Biochemist: Which surface does this 89-residue minibinder cover on its target, a head-tail adaptor protein from Eubacteriales?

The target sequence is: MINVAEILYDPDLNQDFTVYRKTGTWTAGRYSETETPLSFTGVILPANAKEINQFPEGDRVTGMMKFFSEREIYVTRSNDEGKGTSDQILWSGHRYRIINVKPYKDYGYYRAFGVYMDGE

The starting binder is: MDIEELLEIVEELYRALRAGDKERAEKLAEKVAKMLEELKKEVEDDEDLFESAEALIKRINDYLKDGDNSGLKFAIFKFIPELTEYIDQ

Structural biologist: Binder helix 1 lies along the target's N-terminal stretch, from Ile2 to Asp10. Helix 4 runs from the target's acidic Asp10 and Asp12, across a hydrophobic patch including Ile7, Leu8, Val43, Leu45 and Phe68, to Tyr104, Tyr107 and Tyr109. Helix 3 reaches target Lys50. All the structures and binding changes here are computed, and none is confirmed by experiment.

Biochemist: The starting design is our incumbent, the best so far. Does L7Y/D88E damage its interface?

Structural biologist: No, binding is predicted to hold. Binder Leu7 touches target Ile2 and Tyr107, whereas tyrosine keeps only Ile2. Binder Asp88 hardly reaches target Lys102, but the longer glutamate forms a salt bridge with it. The two effects may offset each other, and neither substitution is kept.

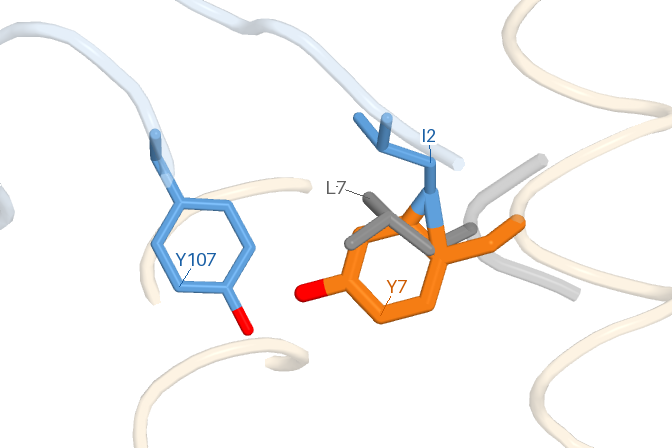
L7Y beside target Ile2 and Tyr107, with the old side chain gray, the new one orange and target residues blue. These views use one predicted model apiece and draw its polar contacts as dashes; some don't hold up in repeat predictions, and the text doesn't count them.

Biochemist: True or false: D48Q/Q89K would outperform the incumbent.

Structural biologist: False, the two are predicted to tie, so the incumbent stays. Binder Asp48 rests against target Lys50, which glutamine only grazes, while the binder's own Glu51 pairs with that lysine. Binder position 89 has no lasting target contact before or after.

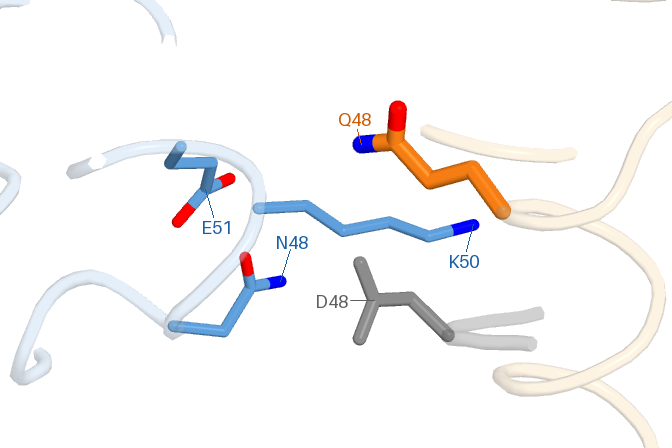
D48Q with target Asn48, Lys50 and Glu51.

Biochemist: Gain, loss or no change from E4M?

Structural biologist: No change is predicted. Glutamate and methionine both merely brush target Ile2, so a more hydrophobic side chain probably has little to bury itself against. The binder keeps Glu4.

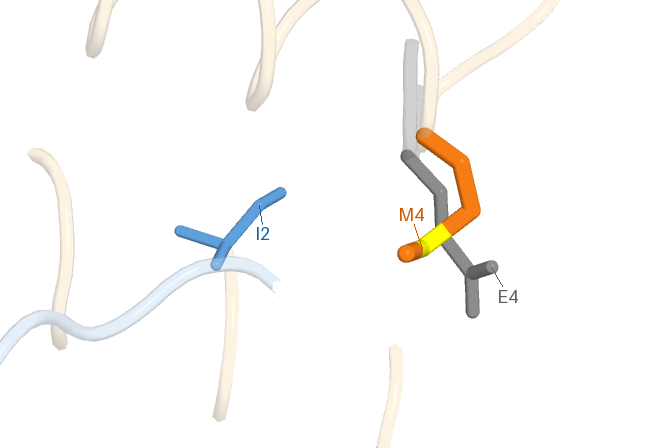
E4M near target Ile2.

Biochemist: Is the effect of R15H on affinity positive, negative or null?

Structural biologist: Null, as computed. Binder Arg15 forms a salt bridge with target Glu6, and histidine hydrogen-bonds to the same residue. Either polar contact seems adequate, and Arg15 stays.

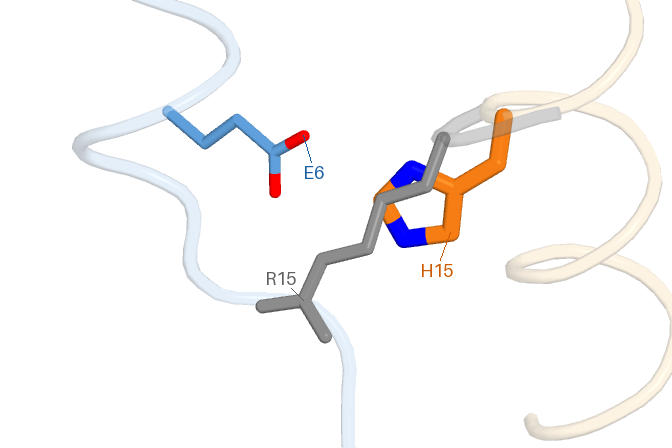
R15H with target Glu6.

Biochemist: Can you tell me whether P81T harms the interface?

Structural biologist: No, it is predicted to benefit binding greatly, and it becomes the incumbent. Binder Pro81 touches target Phe68; threonine keeps that contact and adds Tyr109. Nearby, binder Glu85 moves its hydrogen bond from target Tyr104 to Tyr109, and binder Asp88 settles against Tyr104. Proline lacks the backbone amide hydrogen that a helix normally uses, so replacing it may also let helix 4 sit better against these aromatic rings.

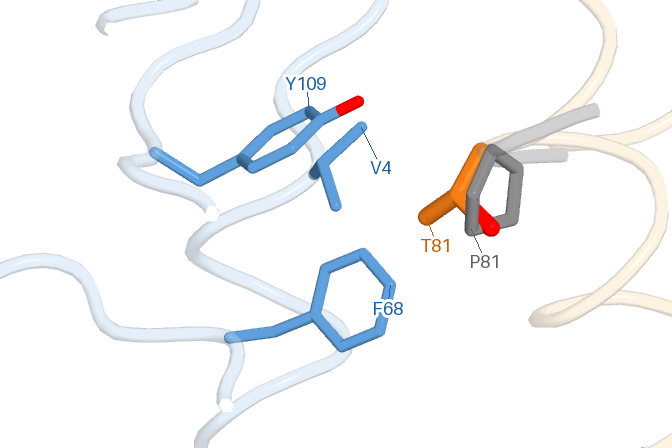
P81T with target Val4, Phe68 and Tyr109.

Biochemist: True or false: adding Y14M/E85Y would beat this new incumbent.

Structural biologist: False, it is expected to bind far worse and is dropped. Binder Tyr14 touches target Ile7 and hydrogen-bonds to Asp10, while methionine retains only Ile7. Binder Glu85 lies against target Tyr104, hydrogen-bonds to Tyr109 and pairs with Arg111; tyrosine gives these up for contact with target Lys50. Both sites lose polar interactions, so this step cannot apportion the blame.

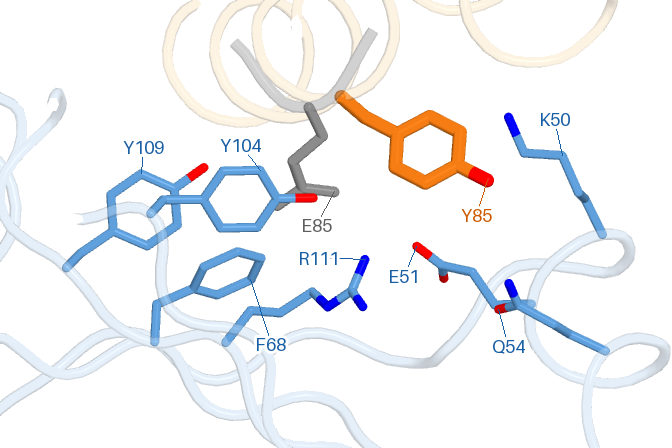
E85Y amid target residues including Lys50, Tyr104, Tyr109 and Arg111.

Biochemist: Does F77T bring a gain, a loss or no change?

Structural biologist: A large predicted loss. Binder Phe77, on helix 4, reaches into the patch formed by target Ile7, Leu8, Val43 and Phe68. Threonine reaches only Ile7. A small, partly polar side chain probably leaves bare much of the hydrophobic surface that the ring shields from water. Phe77 stays.

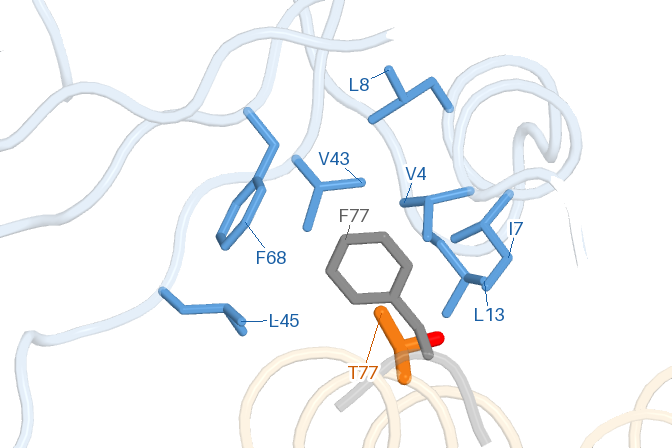
F77T facing target residues including Ile7, Leu8, Val43 and Phe68.

Biochemist: And F74N/F77T: positive, negative or null for affinity?

Structural biologist: Strongly negative in the prediction, so it is discarded. Binder Phe74 covers target Leu13, Val43 and Leu45, but asparagine keeps only Leu13. Threonine at binder position 77 again loses target Leu8 and Phe68. Since F77T is very costly alone, we cannot tell whether F74N adds any harm.

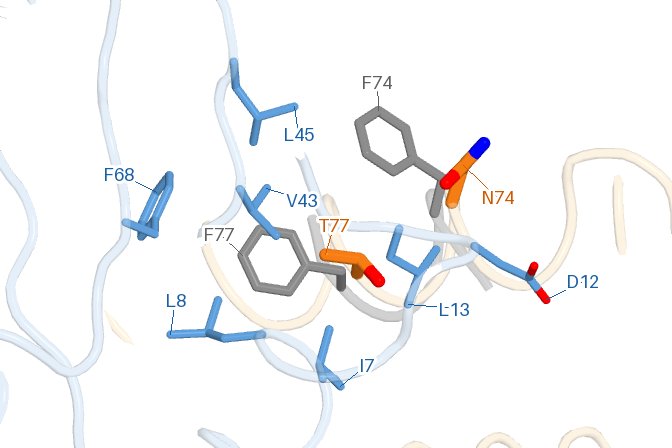
F74N and F77T with target residues including Ile7, Leu8, Leu13, Val43, Leu45 and Phe68.

Biochemist: Would K78F/D88W damage the interface?

Structural biologist: Yes, predicted binding suffers badly, and the incumbent stands. Phenylalanine at binder position 78 touches target Leu45, as lysine does. Tryptophan at 88 keeps aspartate's contact with target Tyr104 and adds packing and a hydrogen bond with Tyr107. However, binder Thr84 and Glu85 lose their hydrogen bonds to target Tyr109. The bulky rings may unsettle helix 4, though neither is tested alone.

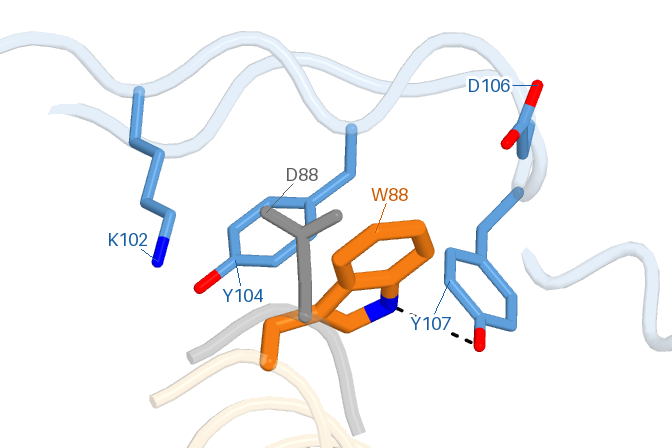
D88W with target Lys102, Tyr104, Asp106 and Tyr107.

Biochemist: True or false: D48P/F77H would bind better than the incumbent.

Structural biologist: False, it is predicted to fall far short and is set aside. Proline trades binder Asp48's hydrogen bond to target Asn48 for packing against that residue and Lys50. Histidine at binder position 77 keeps target Ile7 and Val43 but loses Leu8 and Phe68. That echoes threonine and suggests a smaller, more polar ring suits the patch poorly, although proline in helix 3 could contribute.

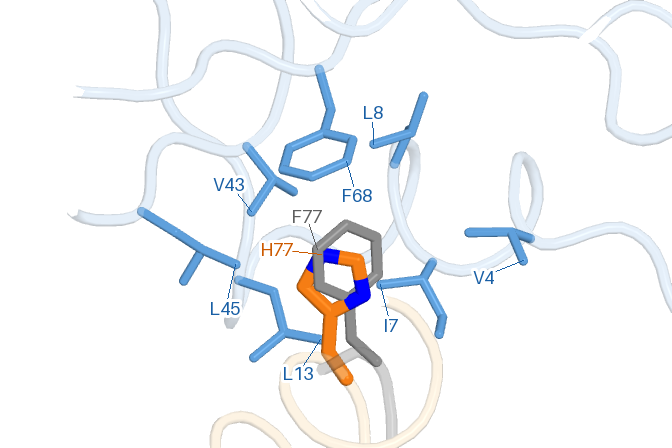
F77H facing target residues including Ile7, Leu8, Val43 and Phe68.

Biochemist: Gain, loss or no change with D48N?

Structural biologist: No change in computed binding. Aspartate and asparagine at this binder position both hydrogen-bond to the target's Asn48, so the negative charge appears dispensable. The binder keeps its aspartate.

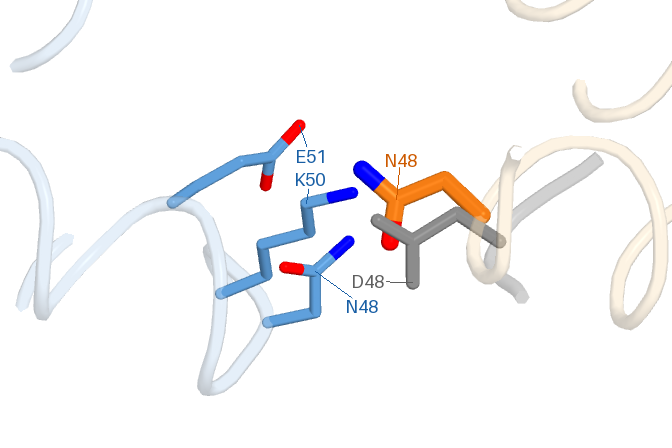
The binder's D48N with target Asn48, Lys50 and Glu51.

Biochemist: Is E85Y/D88N positive, negative or null for affinity?

Structural biologist: Negative, by a large predicted margin, and it is not kept. Asparagine at binder position 88 preserves aspartate's contact with target Tyr104. Tyrosine at 85 touches target Arg111, but loses glutamate's salt bridge to it, along with the Tyr109 hydrogen bond and Tyr104 contact. Both steps containing E85Y fare badly, suggesting that the ring fits poorly here, though neither isolates it.

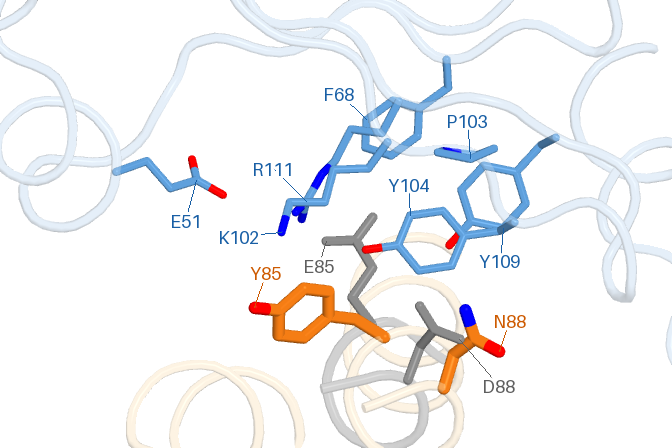
E85Y and D88N with target residues including Lys102, Tyr104, Tyr109 and Arg111.

Biochemist: Does K73R/T84I hurt the interface?

Structural biologist: No, predicted binding improves, and both substitutions join P81T in the incumbent. Arginine at binder position 73 reproduces lysine's salt bridges to target Asp10 and Asp12 and its contact with Leu13. Binder Thr84 touches target Tyr107 and hydrogen-bonds to Tyr109; isoleucine forfeits that bond but nestles against Tyr104, Tyr107 and Tyr109. Binder Arg18 also gains a salt bridge to target Asp10. Broader hydrophobic contact with the rings is a plausible cause, but the credit belongs to the pair.

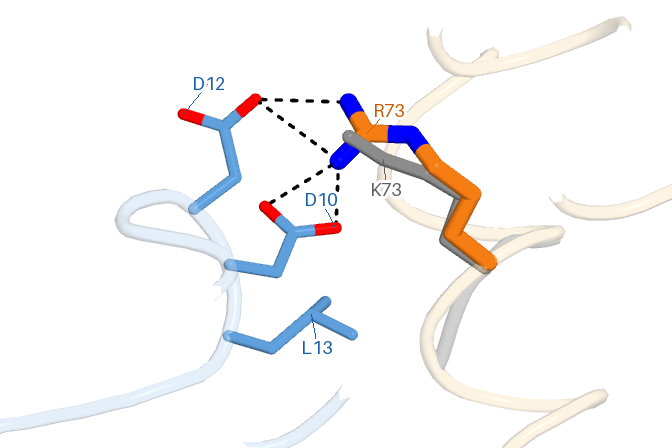
K73R with target Asp10, Asp12 and Leu13.

Biochemist: True or false: I57L would outperform that design.

Structural biologist: False, a tie is expected. Neither side chain at this helix 3 position makes a persistent target contact, and the binder retains Ile57.

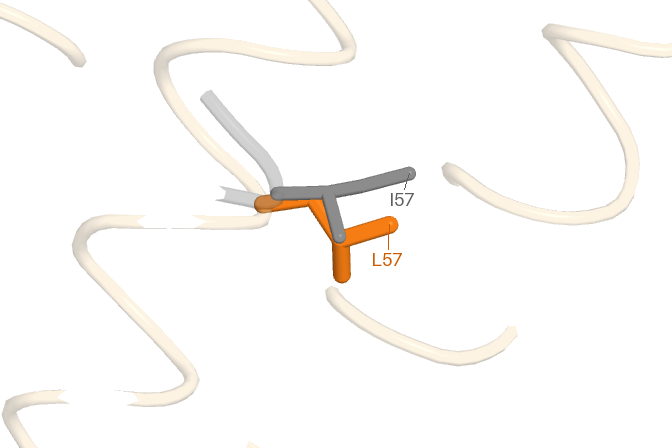
I57L, with no target residue close enough to be drawn.

Biochemist: Is R73K/F74K a gain, a loss or no change?

Structural biologist: No change is predicted, so the incumbent remains. Lysine at binder position 73 keeps arginine's salt bridges to target Asp10 and Asp12. Lysine at 74 retains target Leu13 but loses phenylalanine's contacts with Val43 and Leu45. Binder Phe77 picks up Leu45, which may compensate.

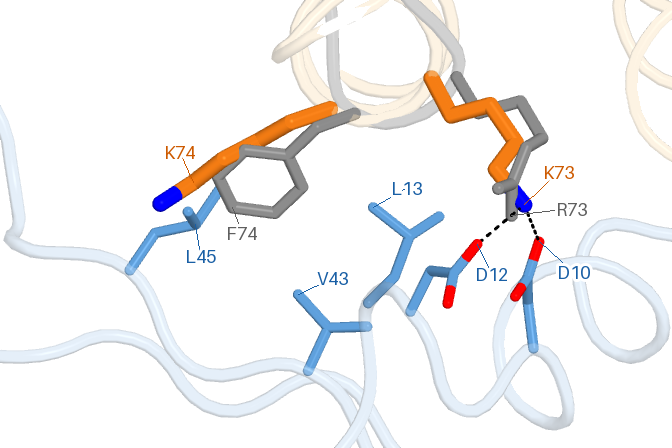
R73K and F74K with target Asp10, Asp12, Leu13, Val43 and Leu45.

Biochemist: Is the effect of S70G/E85Q positive, negative or null?

Structural biologist: Null for modelled affinity, and neither is carried forward. Binder Ser70 touches target Asp12, whereas glycine only skims Leu13. Glutamine at binder position 85 replaces the salt bridge to target Arg111 with a hydrogen bond and loses Tyr104, but it also removes a negative charge near target Glu51. Those effects may balance.

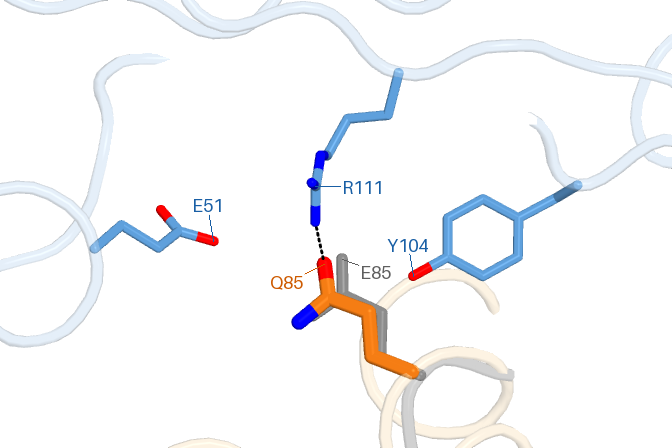
E85Q with target Glu51, Tyr104 and Arg111.

Biochemist: Would E82P/E85R damage the interface?

Structural biologist: No, binding is predicted to hold, leaving the incumbent in place. Binder Glu82 sits near the like-charged target Glu51, while proline makes no lasting contact. Arginine at binder position 85 loses the bridge to target Arg111 and only grazes Tyr104. Relief of repulsion from Glu51 may compensate, but the contacts do not really explain why arginine is tolerated here when the tyrosine variants, made on an earlier incumbent, fare so poorly.

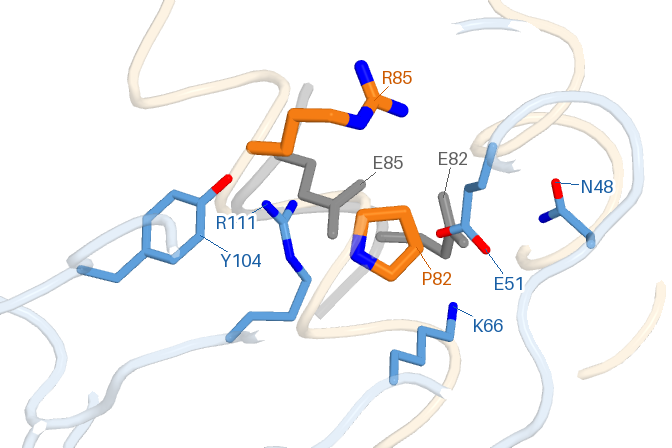
E82P and E85R with target Asn48, Glu51, Lys66, Tyr104 and Arg111.

Biochemist: Which design is best overall?

Structural biologist: The one carrying K73R/P81T/T84I. It is predicted to bind far better than the start, with a confidently modelled interface.

Its sequence is: MDIEELLEIVEELYRALRAGDKERAEKLAEKVAKMLEELKKEVEDDEDLFESAEALIKRINDYLKDGDNSGLRFAIFKFITELIEYIDQ

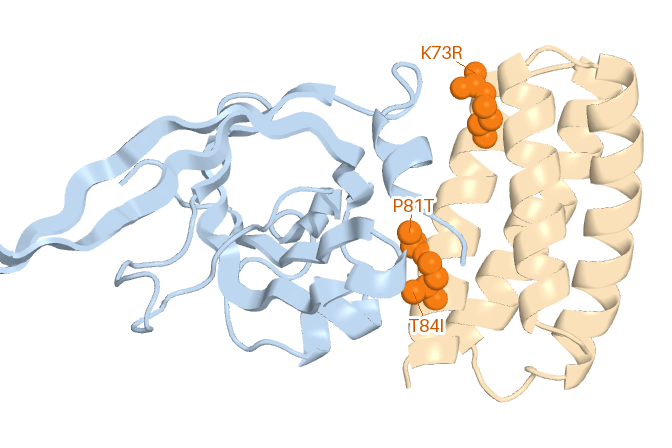
The whole final complex, with the target pale blue, the binder pale orange and the side chains of K73R/P81T/T84I as orange spheres.

Biochemist: What does this target want from a binder?

Structural biologist: The predictions favor a helix laid across its hydrophobic patch, with a large nonpolar side chain, here binder Phe77, reaching target Ile7, Leu8, Val43 and Phe68. They strongly prefer threonine to proline at binder position 81. As a pair, they also favor Ile84 against the target's tyrosines and Arg73 beside its Asp10 and Asp12, although lysine makes the same salt bridges.

Binder positions 4, 15, 48, 57 and 74 appear more forgiving, at least of some replacements. Position 85 accommodates glutamate or, in paired substitutions, glutamine and arginine, so a flexible polar side chain may matter more than its charge. The predictions argue against small or polar residues at 77 and, less directly, tyrosine at 85. They also favor keeping binder Tyr14 and avoiding bulky aromatics at 78 and 88 together, though that evidence comes only from combined substitutions.